User: The target is a lactoylglutathione lyase-related protein from Alphaproteobacteria: MKAPTPINYVELSSSDRAASQRFFEHAFGWQFTDYGPAYCGFDNAGIDGGIAQATDGAVAASALVVLFAEDLDAARRAIEDAGGEITVAPFDFPGGRRFHFREPGGTDLAVWAQPAPG

The starting design is a 75-residue minibinder: SRLGAVVERLARALAKDPVIERSALRGMRLAQKVPNLRRFADQVRDFLRAHGDLPDDEVDRLADDVLEVLEERRQ

Modelled complex:
């Protein structure tokens, strides 16, 4: 049996990033790396993640689970074969490549991989 | 901090699409481990041109600032 595609990262969006950071520090002892008002990162909560400041006052708080795949194309095929739907097509971003999908039960997730070898 | 200011500029430039914006923020966290900061900054430039609202000269300045701040942090 092959090792699972792991949960690798949690992407939190917050209407008040600083208040969220203080909450997780106080309640659960998370430790953060500061990237200014827009973003902070954590790496001691069992899974890596970040909290982004929502830029519109109407944007709801959310959490996105991000998986890591060695082979992004194979992951996409496995998702589609298992009944998942691609909701954001694969795109390059600084430091990686990613896509989003919805599983048959209606949950949105993402998968990322390191950039293709140059 | 200079890093925080650069990250805020990047977020504002990409704010139209939260998926795109958050990907850039995640990328800045990944930058701590990338082997080639110049290549990473070029990826930021390409990403800003593909998805952002900035004129080309502002894209170039922001990408240069990203490289500079990341190089300073590695010293």
């Amino acid at each position: 049996m092959k090792a699972p595609t792991p949960i690798n990262y949690v992407e939190l969006s917050s209407s008040d990033r600083a208040a969220s950071q203080r909450f997780f520090e106080h309640a659960f002892g998370w430790q953060f790396t500061d990237y200014g008002p827009a973003y902070c990162g954590f790496d001691n909560a069992g899974i890596d993640g970040g909290i982004a400041q929502a830029t519109d006052g109407a944007v709801a708080a959310s959490a996105l689970v991000v998986l890591f795949a060695e082979d992004l194309d194979a992951a996409r095929r496995a998702i589609e074969d298992a009944g998942g739907e691609i909701t954001v097509a694969p795109f390059d971003f600084p430091g990686g490549r990613r896509f989003h999908f919805r599983e048959p039960g209606g949950t949105d997730l993402a998968v990322w991989a390191q950039p293709a070898p140059g | 901090s200079r890093l925080g200011a650069v990250v805020e500029r990047l977020a504002r430039a990409l704010a139209k699409d939260p998926v795109i914006e958050r990907s850039a923020l995640r990328g800045m966290r990944l930058a701590q481990k990338v082997p080639n900061l110049r290549r990473f900054a070029d990826q930021v430039r390409d990403f800003l041109r593909a998805h952002g609202d900035l004129p080309d000269d502002e894209v170039d300045r922001l990408a240069d600032d990203v490289l500079e701040v990341l190089e300073e942090r590695r010293q």

How does it sit on the target?

Expert: Binder helix 2 runs across the target's strands, with R22 near target E11, R26 and R29 against Y9, and L30 against F93 and W112. Helix 1 rests on target Y35 and P37, while helix 3 covers target F91 through G95. All structures and effects described here are computed predictions, not measurements. Each trial is compared with the template, meaning the best design so far.

User: Binder L3 touches target Y35, R22 contacts target E11 and A52 and hydrogen-bonds to S13, and R39 grazes target A116 and G118. Does L3K+R22Y+R39A bind more tightly than the template?

Expert: No, predicted binding is far weaker. The variant has no reliable placement, so its contacts cannot tell us which change is responsible.

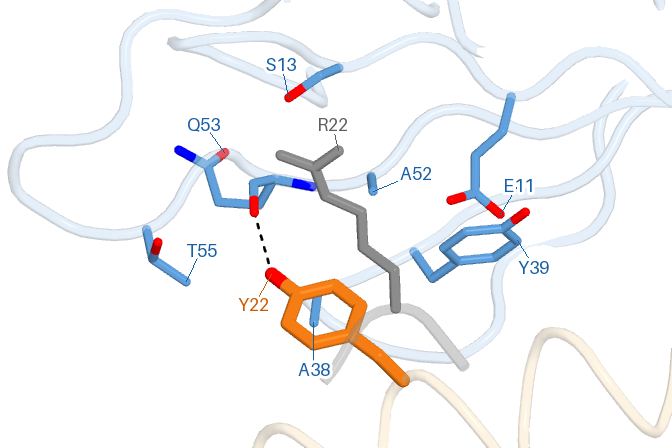
Binder R22Y is shown with the old side chain gray, the new one orange, and target residues including E11, S13 and A52 blue. Here and below, any dashes link polar atoms that lie close in one sampled model; the text goes by what most predictions agree on, which may be fewer bonds.

User: Binder Q32 hydrogen-bonds to target Y35. Is R22S+Q32K+R39A an improvement?

Expert: No, it is predicted to be a large step backward, again without a dependable pose. Serine lacks arginine's reach and charge, which may matter beside target E11, but the other changes could also contribute.

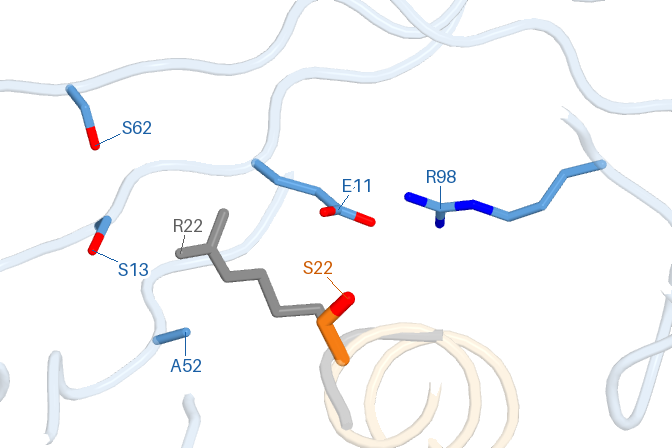
Binder R22S is shown near target E11, S13 and A52.

User: Binder G4 skims target Y35, G36 and P37, and R26 lies against target Y9. Is complex formation favoured or disfavoured by G4Q+R26H+Q32P?

Expert: Neither; predicted formation is about the same, so the template stays. Q4 hydrogen-bonds to target D34, while H26 keeps target Y9, adds F93 and W112, and hydrogen-bonds to R98. P32 loses the bond to target Y35, and binder R29 switches its salt bridge from target D48 to D43. The gains may be offset by losses, including proline's tendency to disrupt helices.

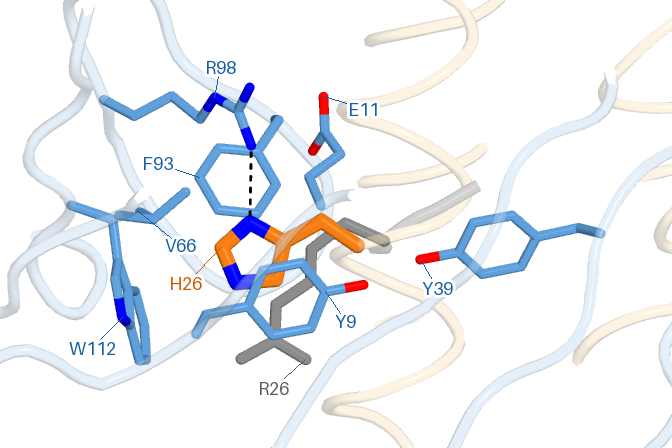
Binder R26H is shown among target Y9, F93, R98 and W112.

User: Binder L30 sits against target F93, G95 and W112. Does R22T+L30M+R39Q improve binding?

Expert: No, it makes modelled binding much worse. No trustworthy arrangement emerges, and methionine's effect cannot be separated from the loss of the two arginines.

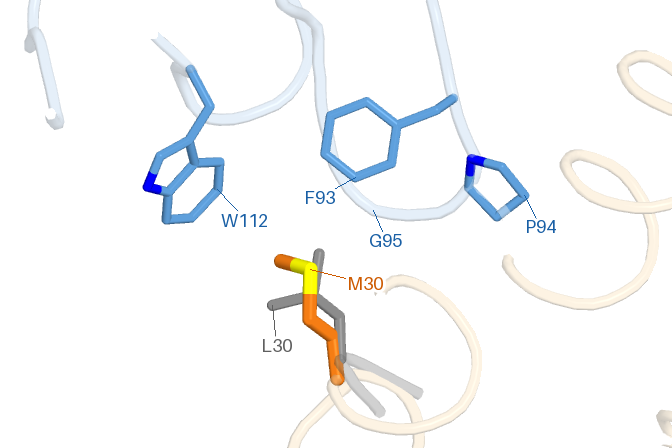
Binder L30M is shown beside target F93, P94, G95 and W112.

User: Binder V44 touches target P94. Which way does binding move with G4Y+R22L+V44L?

Expert: Sharply downward in the prediction, with the binder's position left uncertain. Every variant replacing R22 so far shares this result, which suggests the arginine matters, although none changes it alone.

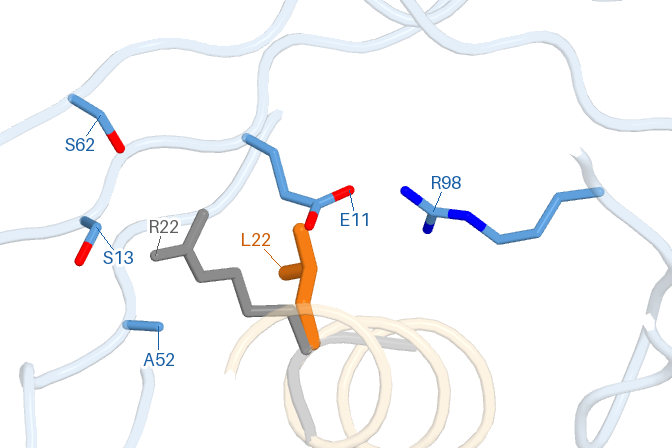
Binder R22L, laid onto the earlier design's pose, is shown near target E11, S13 and A52.

User: Binder R29 contacts target Y9, Y35 and Y39, hydrogen-bonds to the F42 backbone, and forms a salt bridge with D48. Is R29H a help, a hindrance, or neither?

Expert: A major hindrance, as computed. H29 hydrogen-bonds to target Y9, D43 and the G49 backbone, and lies against Y35 and G41. Binder K33 takes over the bridge to target D48. Losing arginine's own interactions may be costly here, but these plausible new contacts do not explain so large a drop.

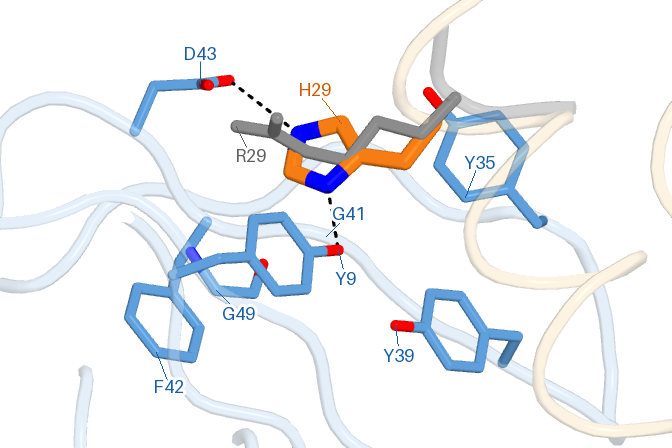
Binder R29H is shown with target Y9, Y35, D43 and G49.

User: Binder L25 leans on target Y39, and F47 spans target F91 through P94. Does G4D+L25F+F47L bind more tightly?

Expert: No, binding is expected to be far weaker, and no convincing pose is found. Crowding at binder position 25 or reduced coverage at 47 could contribute, as could the new charge at 4.

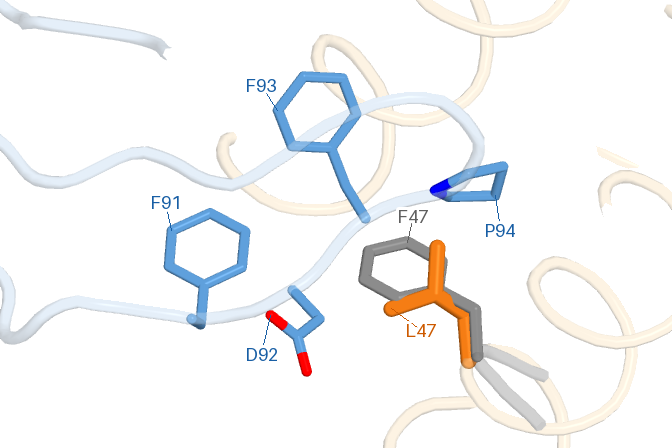
Binder F47L, overlaid on the earlier design's pose, is shown with target F91, D92, F93 and P94.

User: The template still has R26 against target Y9. Is R26F an improvement?

Expert: Yes, a predicted improvement, and this variant becomes the template. F26 keeps target Y9 and also reaches F93 and W112. A nonpolar ring probably suits this aromatic patch better than a charged side chain. The earlier H26 reaches the same residues, though its companion changes obscure its effect.

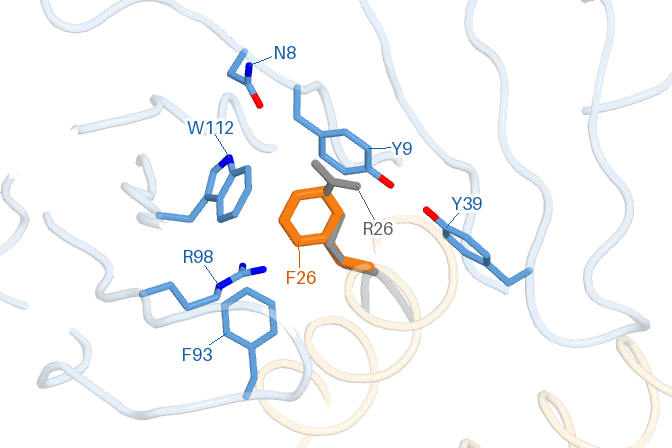
Binder R26F is shown among target Y9, F93 and W112.

User: In this template, binder E8 touches target P37, and R22 touches target A52 and forms a salt bridge with E11. Binder R29 contacts target Y9, pairs with D48, and bonds to the F42 and G49 backbones. Does E8D+R22H+R29H favour or disfavour the complex?

Expert: The complex is predicted to be disfavoured. D8 still touches target P37, and H29 bonds to target Y9, D43 and the G49 backbone. H22 keeps target A52 but loses E11, and binder S23 loses a hydrogen bond to target R98. The missing E11 salt bridge is one plausible cause.

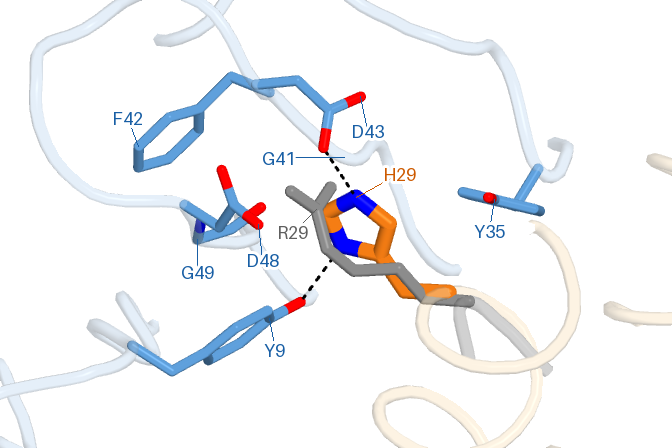
Binder R29H is shown near target Y9, D43, D48 and G49.

User: Binder E21 only brushes target Q53 and T55. Does E8D+E21R+R29H improve binding?

Expert: Yes, predicted binding improves, and all three changes join R26F in the template. R21 hydrogen-bonds to the target's Q53 backbone and rests on T55. D8 keeps target P37, while H29 bonds to target Y9, D43 and the G49 backbone and fits against Y35, G41 and F42.

Relative to the previous trial, the advantage comes from adding R21, keeping R22, or both. R29H is harmful alone in the starting design, so this result does not establish that histidine itself helps.

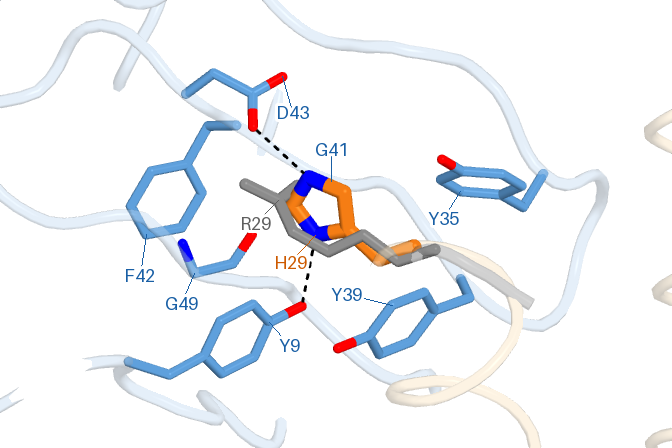
Binder R29H is shown among target Y9, Y35, G41, F42 and D43.

User: Binder V7 rests on target Y35. In which direction does V7Y move binding?

Expert: Steeply downward, according to the prediction. Y7 touches target Y35 and also Y39, but binder L30 loses target F93. The larger ring may shift how the helices sit, so that a local gain costs packing elsewhere.

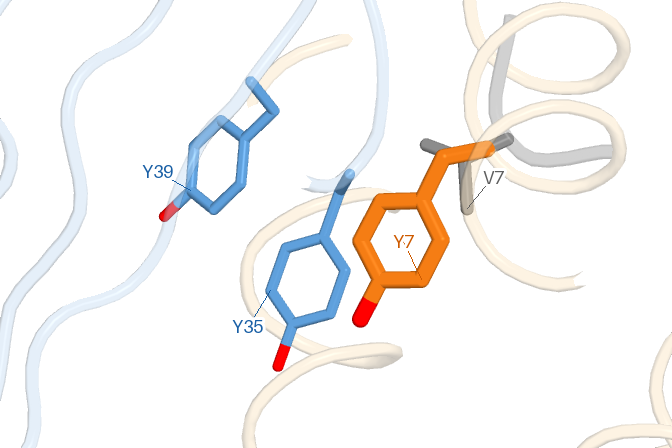
Binder V7Y is shown beside target Y35 and Y39.

User: Binder F47 covers target F91, D92, F93 and P94. What is your verdict on F47M?

Expert: A hindrance to predicted binding. M47 retains only target F93 and P94, and binder V19 loses target H100. A flexible methionine apparently covers this stretch less well than a broad, flat ring.

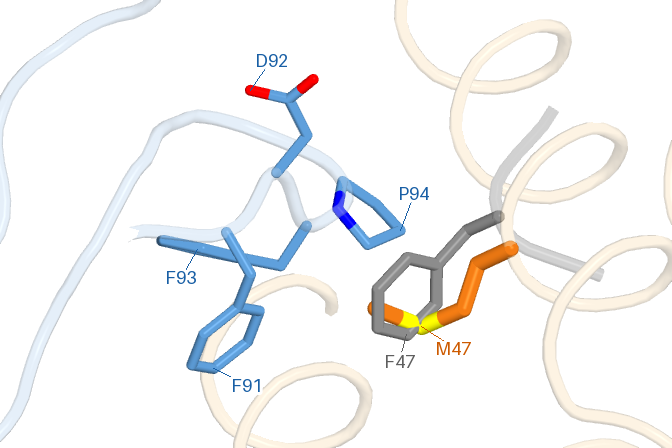
Binder F47M is shown against target F91, D92, F93 and P94.

User: Binder R21 bonds to the target's Q53 backbone and touches T55. Does R21A bind more tightly?

Expert: No, modelled binding is weaker. A21 makes no lasting target contact. Despite some new packing elsewhere, binder R22 loses its bridge to target E11, and binder R39 its bond to the target's A116 backbone. This single change supports a role for R21, probably through its long reach and hydrogen bonding.

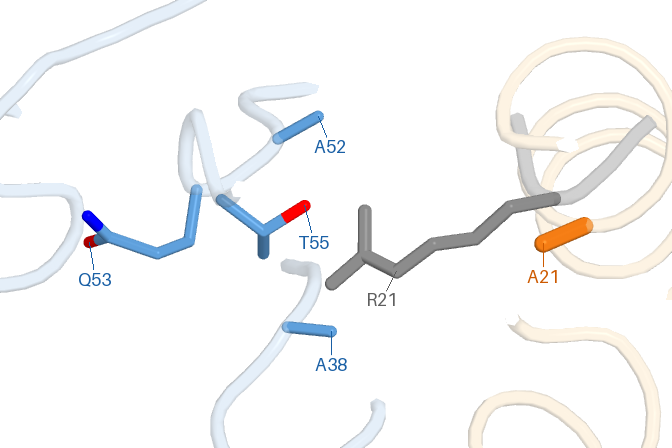
Binder R21A is shown near target A38, A52, Q53 and T55.

User: Returning to binder V7 on target Y35, is V7Q an improvement?

Expert: No, the prediction is a big step backward. Q7 still meets target Y35, but binder R21 loses its bond to target Q53. Tyrosine and glutamine are both larger and more polar than valine, suggesting that this position prefers a compact hydrophobic side chain.

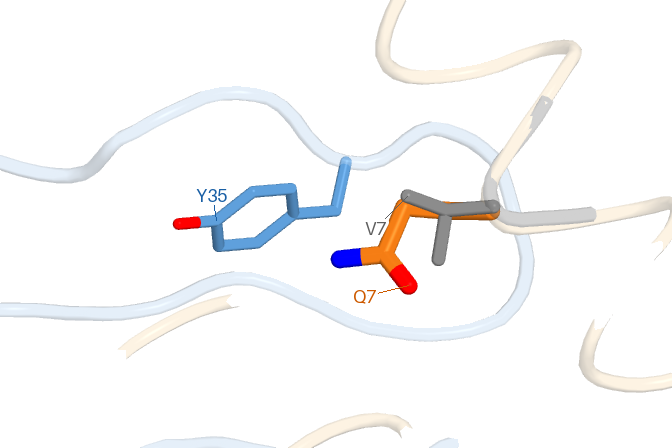
Binder V7Q is shown beside target Y35.

User: Binder G27 makes only glancing contact with target F93 and P94. Is complex formation favoured or disfavoured by G27Y?

Expert: Strongly disfavoured, as modelled. Y27 presses against both residues, but binder V19 loses target H100, and binder R21 loses target Q53 and T55. The added bulk may wedge helix 2 out of position.

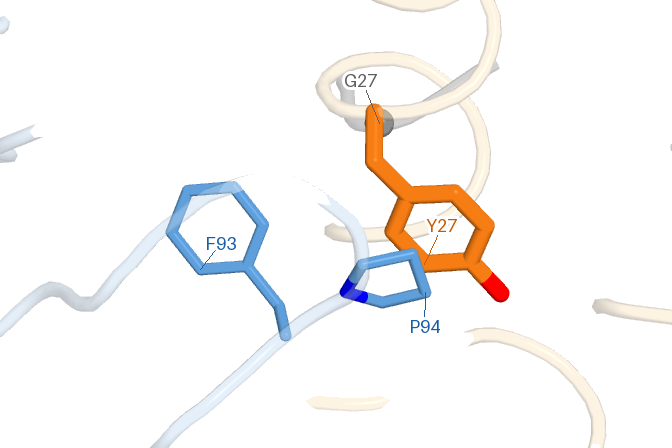
Binder G27Y is shown next to target F93 and P94.

User: Binder V44 lies against target P94. Does V44T improve binding?

Expert: No, it is predicted to be roughly neutral, so the template keeps valine. T44 maintains the contact with target P94, probably because threonine has a similar size and branched shape.

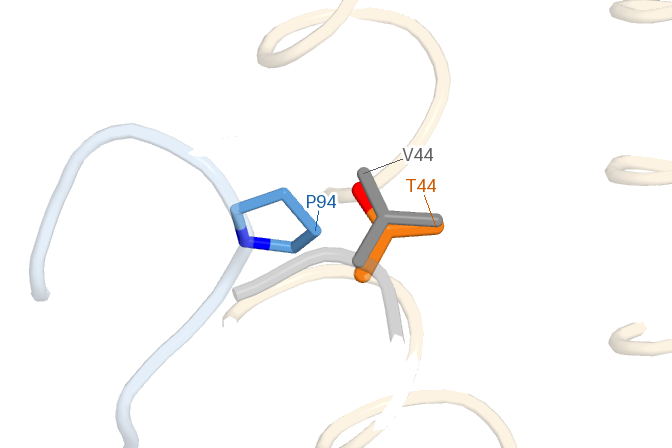
Binder V44T is shown beside target P94.

User: Which design is best overall?

Expert: The one carrying E8D+E21R+R26F+R29H, which has a confidently modelled interface and far better predicted binding than the start. Its sequence is: SRLGAVVDRLARALAKDPVIRRSALFGMHLAQKVPNLRRFADQVRDFLRAHGDLPDDEVDRLADDVLEVLEERRQ

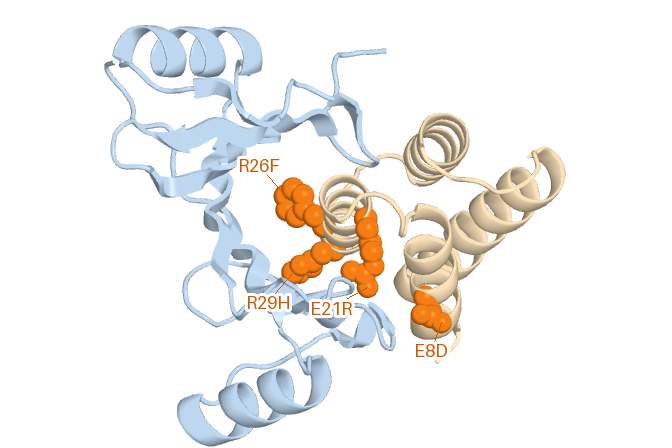
The whole final complex is shown with the target pale blue, the binder pale orange, and side chains that differ from the start as orange spheres.

User: What does this target want from a binder?

Expert: The predictions favour aromatic packing flanked by polar contacts. Phenylalanine suits binder position 26, against target Y9, F93 and W112, and position 47, across target F91 through P94. Arginine is favoured at binder 21, reaching the target's Q53 backbone, and probably at 22, pairing with target E11, although that evidence comes only from combined changes. Binder H29 and D8 belong to a favoured combination, without evidence that either helps alone.

The predictions also favour keeping some positions small: valine at binder 7 against target Y35, glycine at 27 near target F93, and valine or threonine at 44 on target P94. They argue against bulky or polar replacements at 7, a large ring at 27, removing the ring at 47, and giving up the arginines at 21 and 22.